Substitutions in a minibinder against 4-formylbenzenesulfonate dehydrogenase

The target is a 91-residue sequence from 4-formylbenzenesulfonate dehydrogenase TsaC1/TsaC2 of Roseovarius sp. THAF9. Its binding site spans a strand, nearby helices and adjoining loops. All structures and binding outcomes here are computed rather than measured.

Target sequence: MLTRLLATELGDKGITANAVAPVPVDTPMVLQVHGPKDRAAWEAQIPAKRYAKPEEVASAIKFLASDDAGYINGHILNVDGGFMASGVLIR

Starting binder, 69 residues: MSDEQRRRVARAARDYLRRGPPGFRFLVLNGDDEKALFAIDDDGELFHLLVARADGSVERVSPREFLER

Co-folded model of the target and the binder:
Amino acid sequence: MLTRLLATELGDKGITANAVAPVPVDTPMVLQVHGPKDRAAWEAQIPAKRYAKPEEVASAIKFLASDDAGYINGHILNVDGGFMASGVLIR
Amino acid sequence: MSDEQRRRVARAARDYLRRGPPGFRFLVLNGDDEKALFAIDDDGELFHLLVARADGSVERVSPREFLER
């Protein structure tokens, strides 16, 4: 919703608005929050069978901030190892 | 300079991911004069991470302040 609103309202100013939606990212903070059962449940539902790396999410953001992404507008880019494609409900 | 702005945005995202709670999405605003990065939680709350301008300046602003400009 917000992404599409901003894309519409800012487009005539030459500004694109896009979102990046990751699965859990493999970091020390997430390790403190997610127990082994939570991690196993997530990894079972993600086709790639692992959490995302911080660098993988940052690379997608870098692309959307680049001139090469200048005609991509109002999009939500899943950086999720296939999670959304598997048909699992968004939590 | 465009390359540097992209790198600053990517670095801010990575730093936030390493230190922040799980479950956030990111909103990327990409313009000729400035780029902005926000984090979005499950409730739709926006948190500013970075605004990088073409002149090389960098600031942190709330999404509300940015949109009201």

In the starting model, the binder's first strand pairs with target T16, N18 and V20, and its first helix lies against the target helix running from P54 to A65. Each mutant is made from the best design so far, and all substitutions are in the binder.

(1) A10→Q, R19→F and V28→H are combined. A10 rests on target A58 and K62, R19 grazes target M29, and V28 pairs with target N18 while contacting I61, L64 and A65. Benchmarked against the start, the mutant ranks far lower for predicted binding. No reliable pose emerges. Larger polar residues may suit the two packed positions poorly.

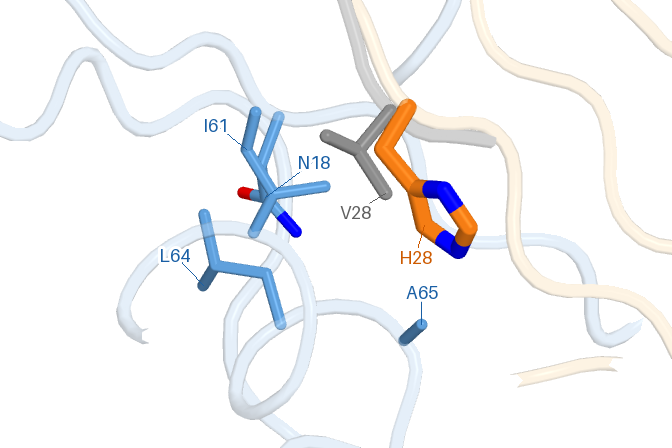
V28→H near target N18, I61, L64 and A65, with the old side chain gray, the new one orange and target residues blue. Only one of the repeated predictions is pictured each time, with dashes for its possible hydrogen bonds; the text counts only contacts that most of the models share.

(2) F26→W, L27→S and G31→F alter the first strand. F26 pairs with target V20 and contacts V57 and I61, L27 meets target T3 and L6, and G31 brushes target G14 and I15. The substitutions are expected to weaken binding greatly. The model cannot place the binder with confidence. Tryptophan may crowd its site, and serine offers little nonpolar surface.

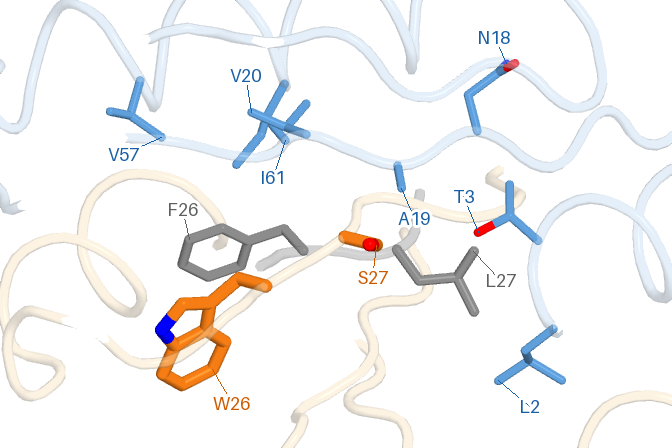
L27→S and F26→W, laid onto the earlier pose, near target T3, V20, V57 and I61.

(3) Consider N30→L with L46→V. N30 pairs with target T16 and hydrogen-bonds to the backbone of target L64 and S66, while L46 contacts target L2. Predicted binding worsens sharply, with no dependable pose. Leucine cannot make asparagine's side-chain hydrogen bonds, and valine may fall short of target L2.

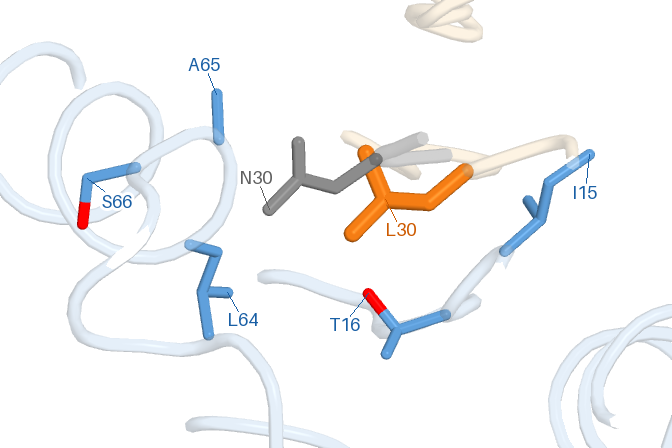
N30→L, laid onto the earlier pose, near target T16, L64, A65 and S66.

(4) A13→V, L29→S and L46→Y replace residues that touch target I61, A17 and L2, respectively. The mutant is modelled to bind far less strongly than the start. Its placement is uncertain, and any of the three changes could be disturbing a nonpolar contact.

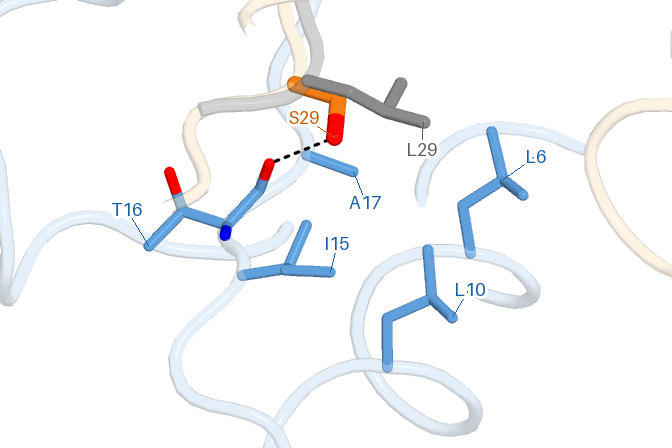
L29→S near target L6, L10, I15 and A17.

(5) R7→M, R14→Q and P21→I come next. R14 lies against target P54 and E55, while R7 and P21 only skim target K62 and M29. The mutant ranks about equally with the start for predicted binding and is not kept. M7 contacts target K62, Q14 shifts to target A58, and I21 has no steady partner. These gains may offset the loss of binder R18's salt bridge to target E55 and binder P22's contact with target V33.

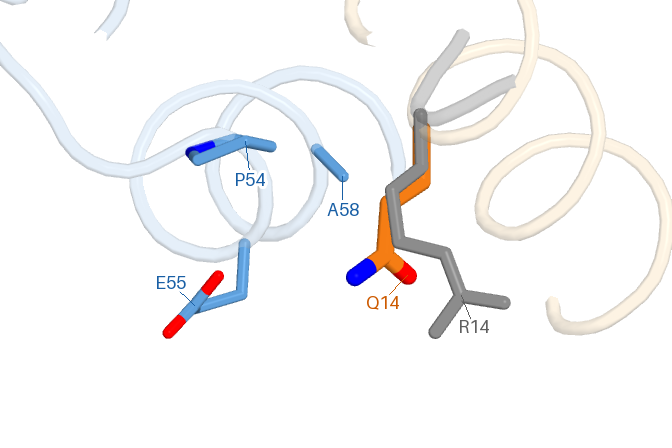
R14→Q near target P54, E55 and A58.

(6) R25→T and L37→Y change residues that contact target A21 and I61, respectively. The expectation is that they weaken binding. No trustworthy pose is found. Threonine may be too short for its contact, or tyrosine too bulky.

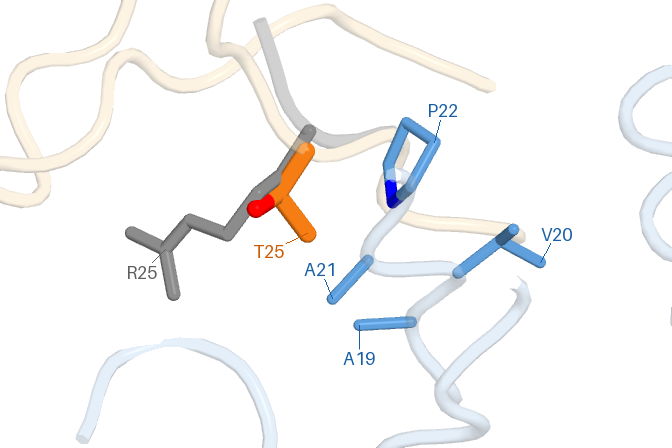
R25→T near target A19, V20, A21 and P22.

(7) Consider V9→G, P21→E and P22→Y. V9 lightly touches target I61 and A65, P21 grazes target M29, and P22 sits on target V30 and V33. Predicted binding worsens and the pose is unresolved. Glycine could loosen the helix, and removing both prolines could loosen the loop. The starting design remains the best so far.

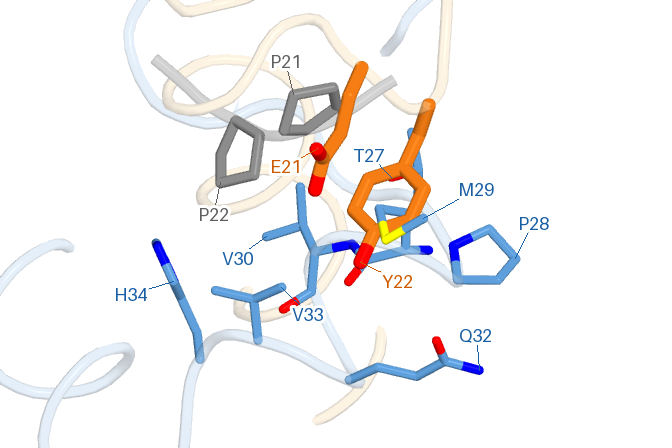
P22→Y and P21→E, laid onto the earlier pose, near target M29, V30, V33 and H34.

(8) R6→A, L29→V and G31→R are made together. R6 contacts target K62, A65 and S66, L29 contacts target A17, and G31 brushes target G14 and I15. The mutant is modelled to bind more strongly, and all three substitutions are carried forward. A6 retains target A65 and S66, V29 retains target A17, and R31 settles on target I15. Binder S2 and N30 gain hydrogen bonds to target D67 and T16, though N30 loses its bond to target S66. Removing a positive charge beside target K62 may help, as may valine's preference for strands.

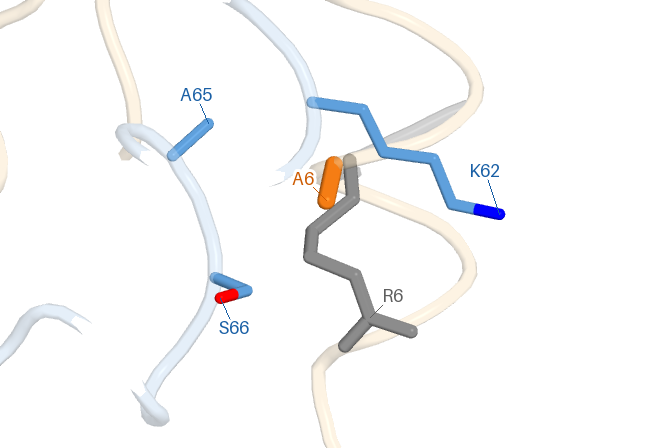
R6→A near target K62, A65 and S66.

(9) S2→Y, V28→T and L67→F follow. S2 hydrogen-bonds to target D67, V28 contacts target I61, L64 and A65, and L67 skims target L6 and L10. Against the best design so far, predicted binding ranks about equally, and the mutant is set aside. Y2 trades its hydrogen bond for contact with target S66. T28 loses the nonpolar contacts but adds a bond to the backbone of target N18, while F67 rests on target L6 and L10. Gains and losses may cancel.

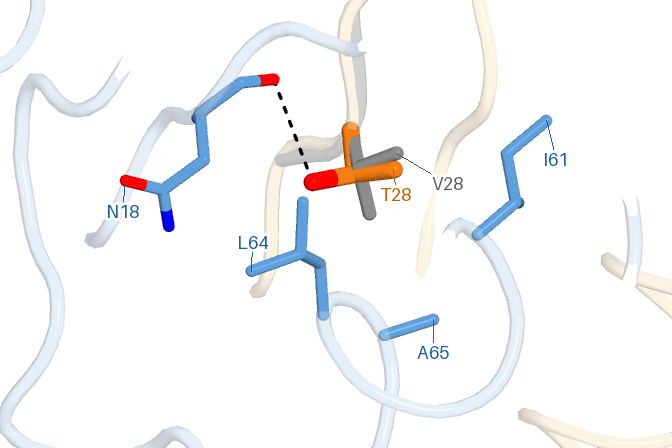
V28→T near target N18, I61, L64 and A65.

(10) F26→M is paired with K35→R. F26 pairs with target V20 and touches I61, while K35 bonds to the backbone of target A65 and forms a salt bridge with target D67. The substitutions are expected to leave binding essentially unchanged and are not kept. Both new residues reproduce these contacts, probably because one remains nonpolar and the other positive.

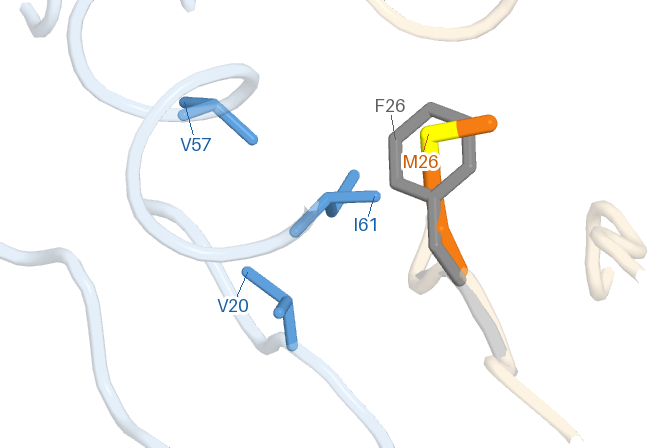
F26→M near target V20, V57 and I61.

(11) Consider A10→Y, L17→R and R25→I. A10 contacts target A58 and K62, L17 contacts target V25 and V57, and R25 contacts target A21. Predicted binding worsens. The binder adopts a different pose, in which I25 still meets target A21 but Y10 and R17 have no steady partners. A large ring and a charge probably fit this closely packed helix face poorly.

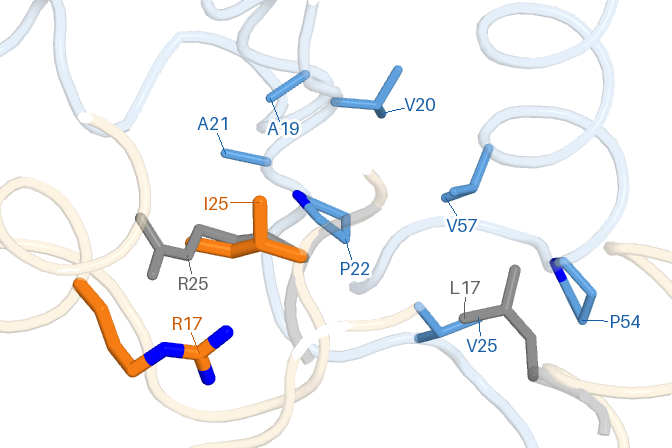
R25→I and L17→R near target A21, V25 and V57.

(12) R14→E, F38→W and P63→L are combined. R14 now only grazes target P54 and A58, and the other two have no steady target contact. The mutant is modelled to bind more strongly and becomes the best design so far. L63 reaches target L2, and binder L27 and L67 gain contacts with target L6 and L10. W38 still has no partner, while E14 lies against target P54 and E55 despite sharing the latter's charge. Replacing proline may steady the second helix and extend nonpolar packing, although no substitution is tested alone.

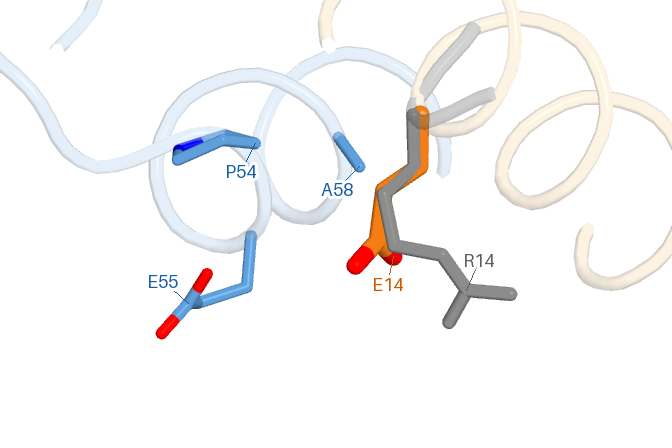
R14→E near target P54, E55 and A58.

(13) R7→D, E14→V and R31→G are introduced. R7 lies against the like-charged target K62, E14 against target P54 and E55, and R31 against target I15. The mutant ranks lower for predicted binding and is dropped. D7 forms a salt bridge with target K62, but V14 and G31 make only glancing contacts. Binder A6, V9 and A13 also lose contacts along the target helix, which may outweigh the better charge pairing.

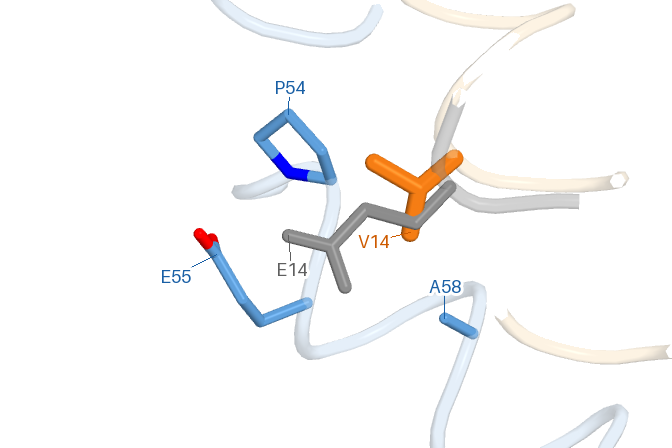
E14→V near target P54, E55 and A58.

(14) V9→F and L46→Y replace residues that contact target A65 and L2, respectively. They are expected to weaken binding greatly and are not kept. F9 still touches target A65, whereas Y46 has no steady contact. Both mutants carrying Y46 fare very poorly, which casts suspicion on tyrosine here without isolating its effect.

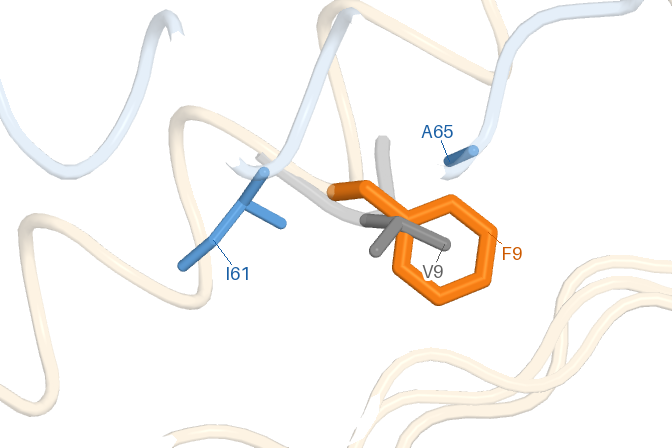
V9→F near target I61 and A65.

(15) Consider G20→T with V28→I. G20 skims target M29, while V28 pairs with target N18 and now contacts L64 and A65. Predicted binding improves, and both substitutions are carried forward. I28 keeps those contacts and adds target A19 and I61, while T20 only brushes target M29 and V30. Isoleucine's extra carbon plausibly fills the space between the target's strand and helix, although binder L37 loses target I61 and a contribution from T20 cannot be excluded.

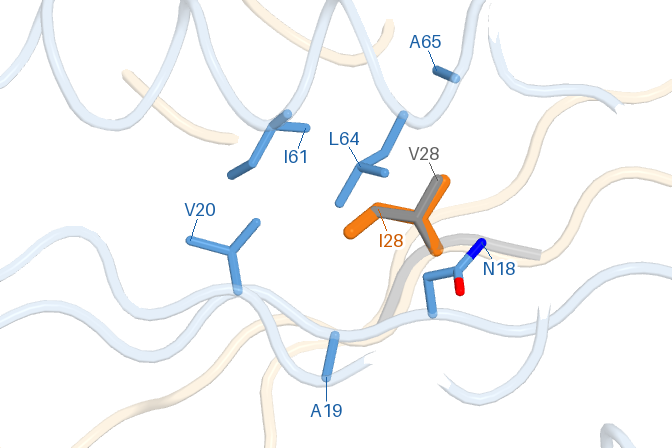
V28→I near target N18, A19, I61, L64 and A65.

(16) G23→Q and L67→I are made together. G23 has no steady partner, and L67 contacts target L10. The mutant is modelled to bind less strongly than the best design so far and is dropped. I67 retains target L10, Q23 grazes target W42, and binder R18 loses its salt bridge to target E55. The loop may prefer glycine's flexibility, but the contacts offer no clear explanation.

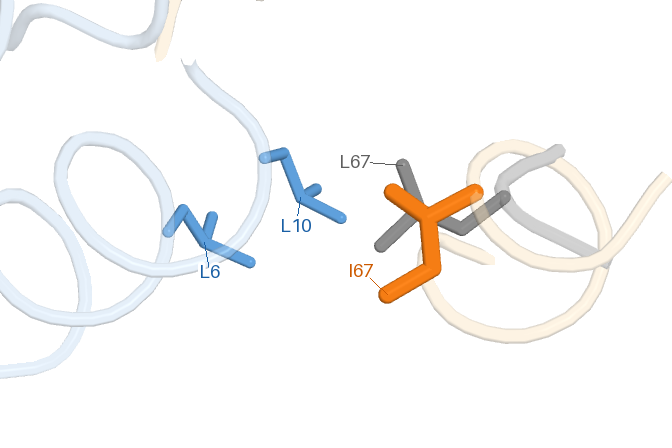
L67→I near target L6 and L10.

(17) R18→D is paired with T20→W. R18 rests on target P54 and forms the salt bridge with target E55, while T20 brushes target M29 and V30. The mutant ranks lower for predicted binding and is set aside. Both new residues touch the target only lightly. Reversing the charge removes the salt bridge, a likely cost that tryptophan does not repay with new packing.

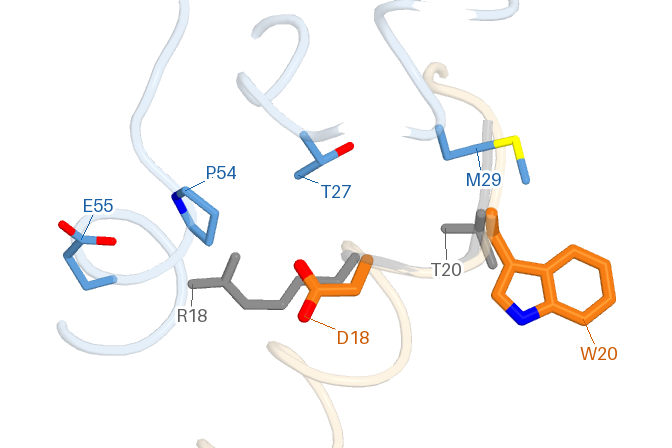
R18→D and T20→W near target T27, M29, P54 and E55.

(18) R25→T, F26→L and I40→W are combined. R25 contacts target A21, F26 pairs with target V20 and touches I61, and I40 has no steady partner. The substitutions are expected to weaken binding greatly and are not kept. T25 loses target A21, L26 keeps both contacts, and W40 grazes target T3. These modest changes do not account for so large a drop, and tryptophan may be disturbing the binder's own fold.

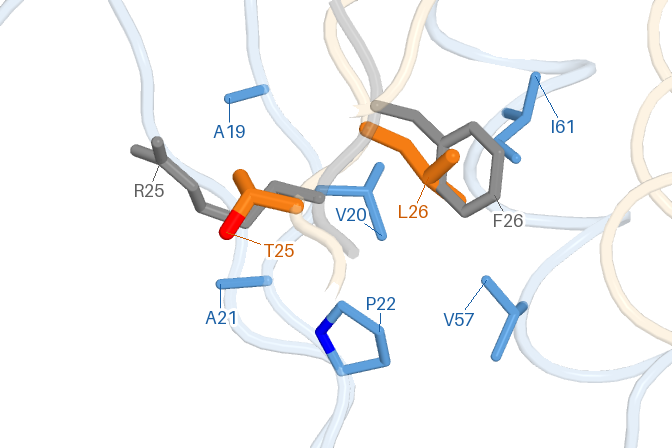
F26→L and R25→T near target V20, A21, V57 and I61.

The best design overall is mutant 15, which carries R6→A, R14→E, G20→T, V28→I, L29→V, G31→R, F38→W and P63→L. It ranks far above the start for predicted binding, and its interface is modelled with confidence.

Final binder: MSDEQARRVARAAEDYLRRTPPGFRFLIVNRDDEKALWAIDDDGELFHLLVARADGSVERVSLREFLER

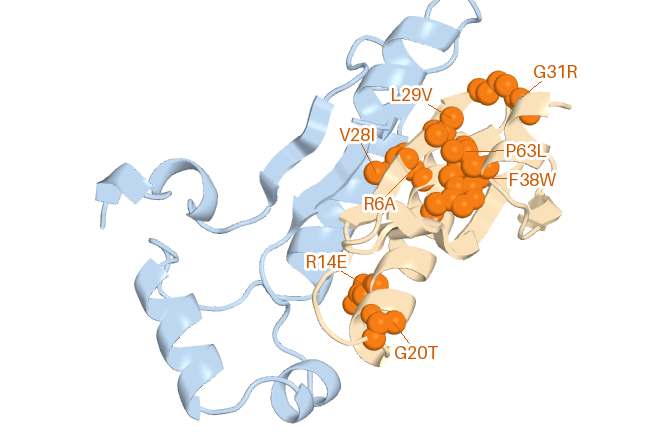
The final complex, with the target pale blue, the binder pale orange and side chains that differ from the start as orange spheres.

The predictions favor a binder strand that pairs through positions 26, 28 and 30 with target V20, N18 and T16. Its preferred side chains are phenylalanine or methionine at 26, isoleucine at 28 against target A19, I61, L64 and A65, and hydrogen-bonding asparagine at 30. Binder L27, V29 and the long R25 and R31 add packing alongside.

On the first helix, the predictions favor small residues at 6, 10 and 13 and aliphatic ones at 9 and 17, facing target V57 through S66. Positive residues at binder 18 and 35 pair with target E55 and D67. Binder P22 covers target V30 and V33, and leucines at 46, 63 and 67 cover target L2 and L10.

The changes to avoid are bulk on the packed helix face, histidine at 28, serine at 27 or 29, threonine at 25, a negative charge at 18 and replacement of N30 or L46. Because every mutant combines substitutions, these predicted preferences remain inferences about individual positions.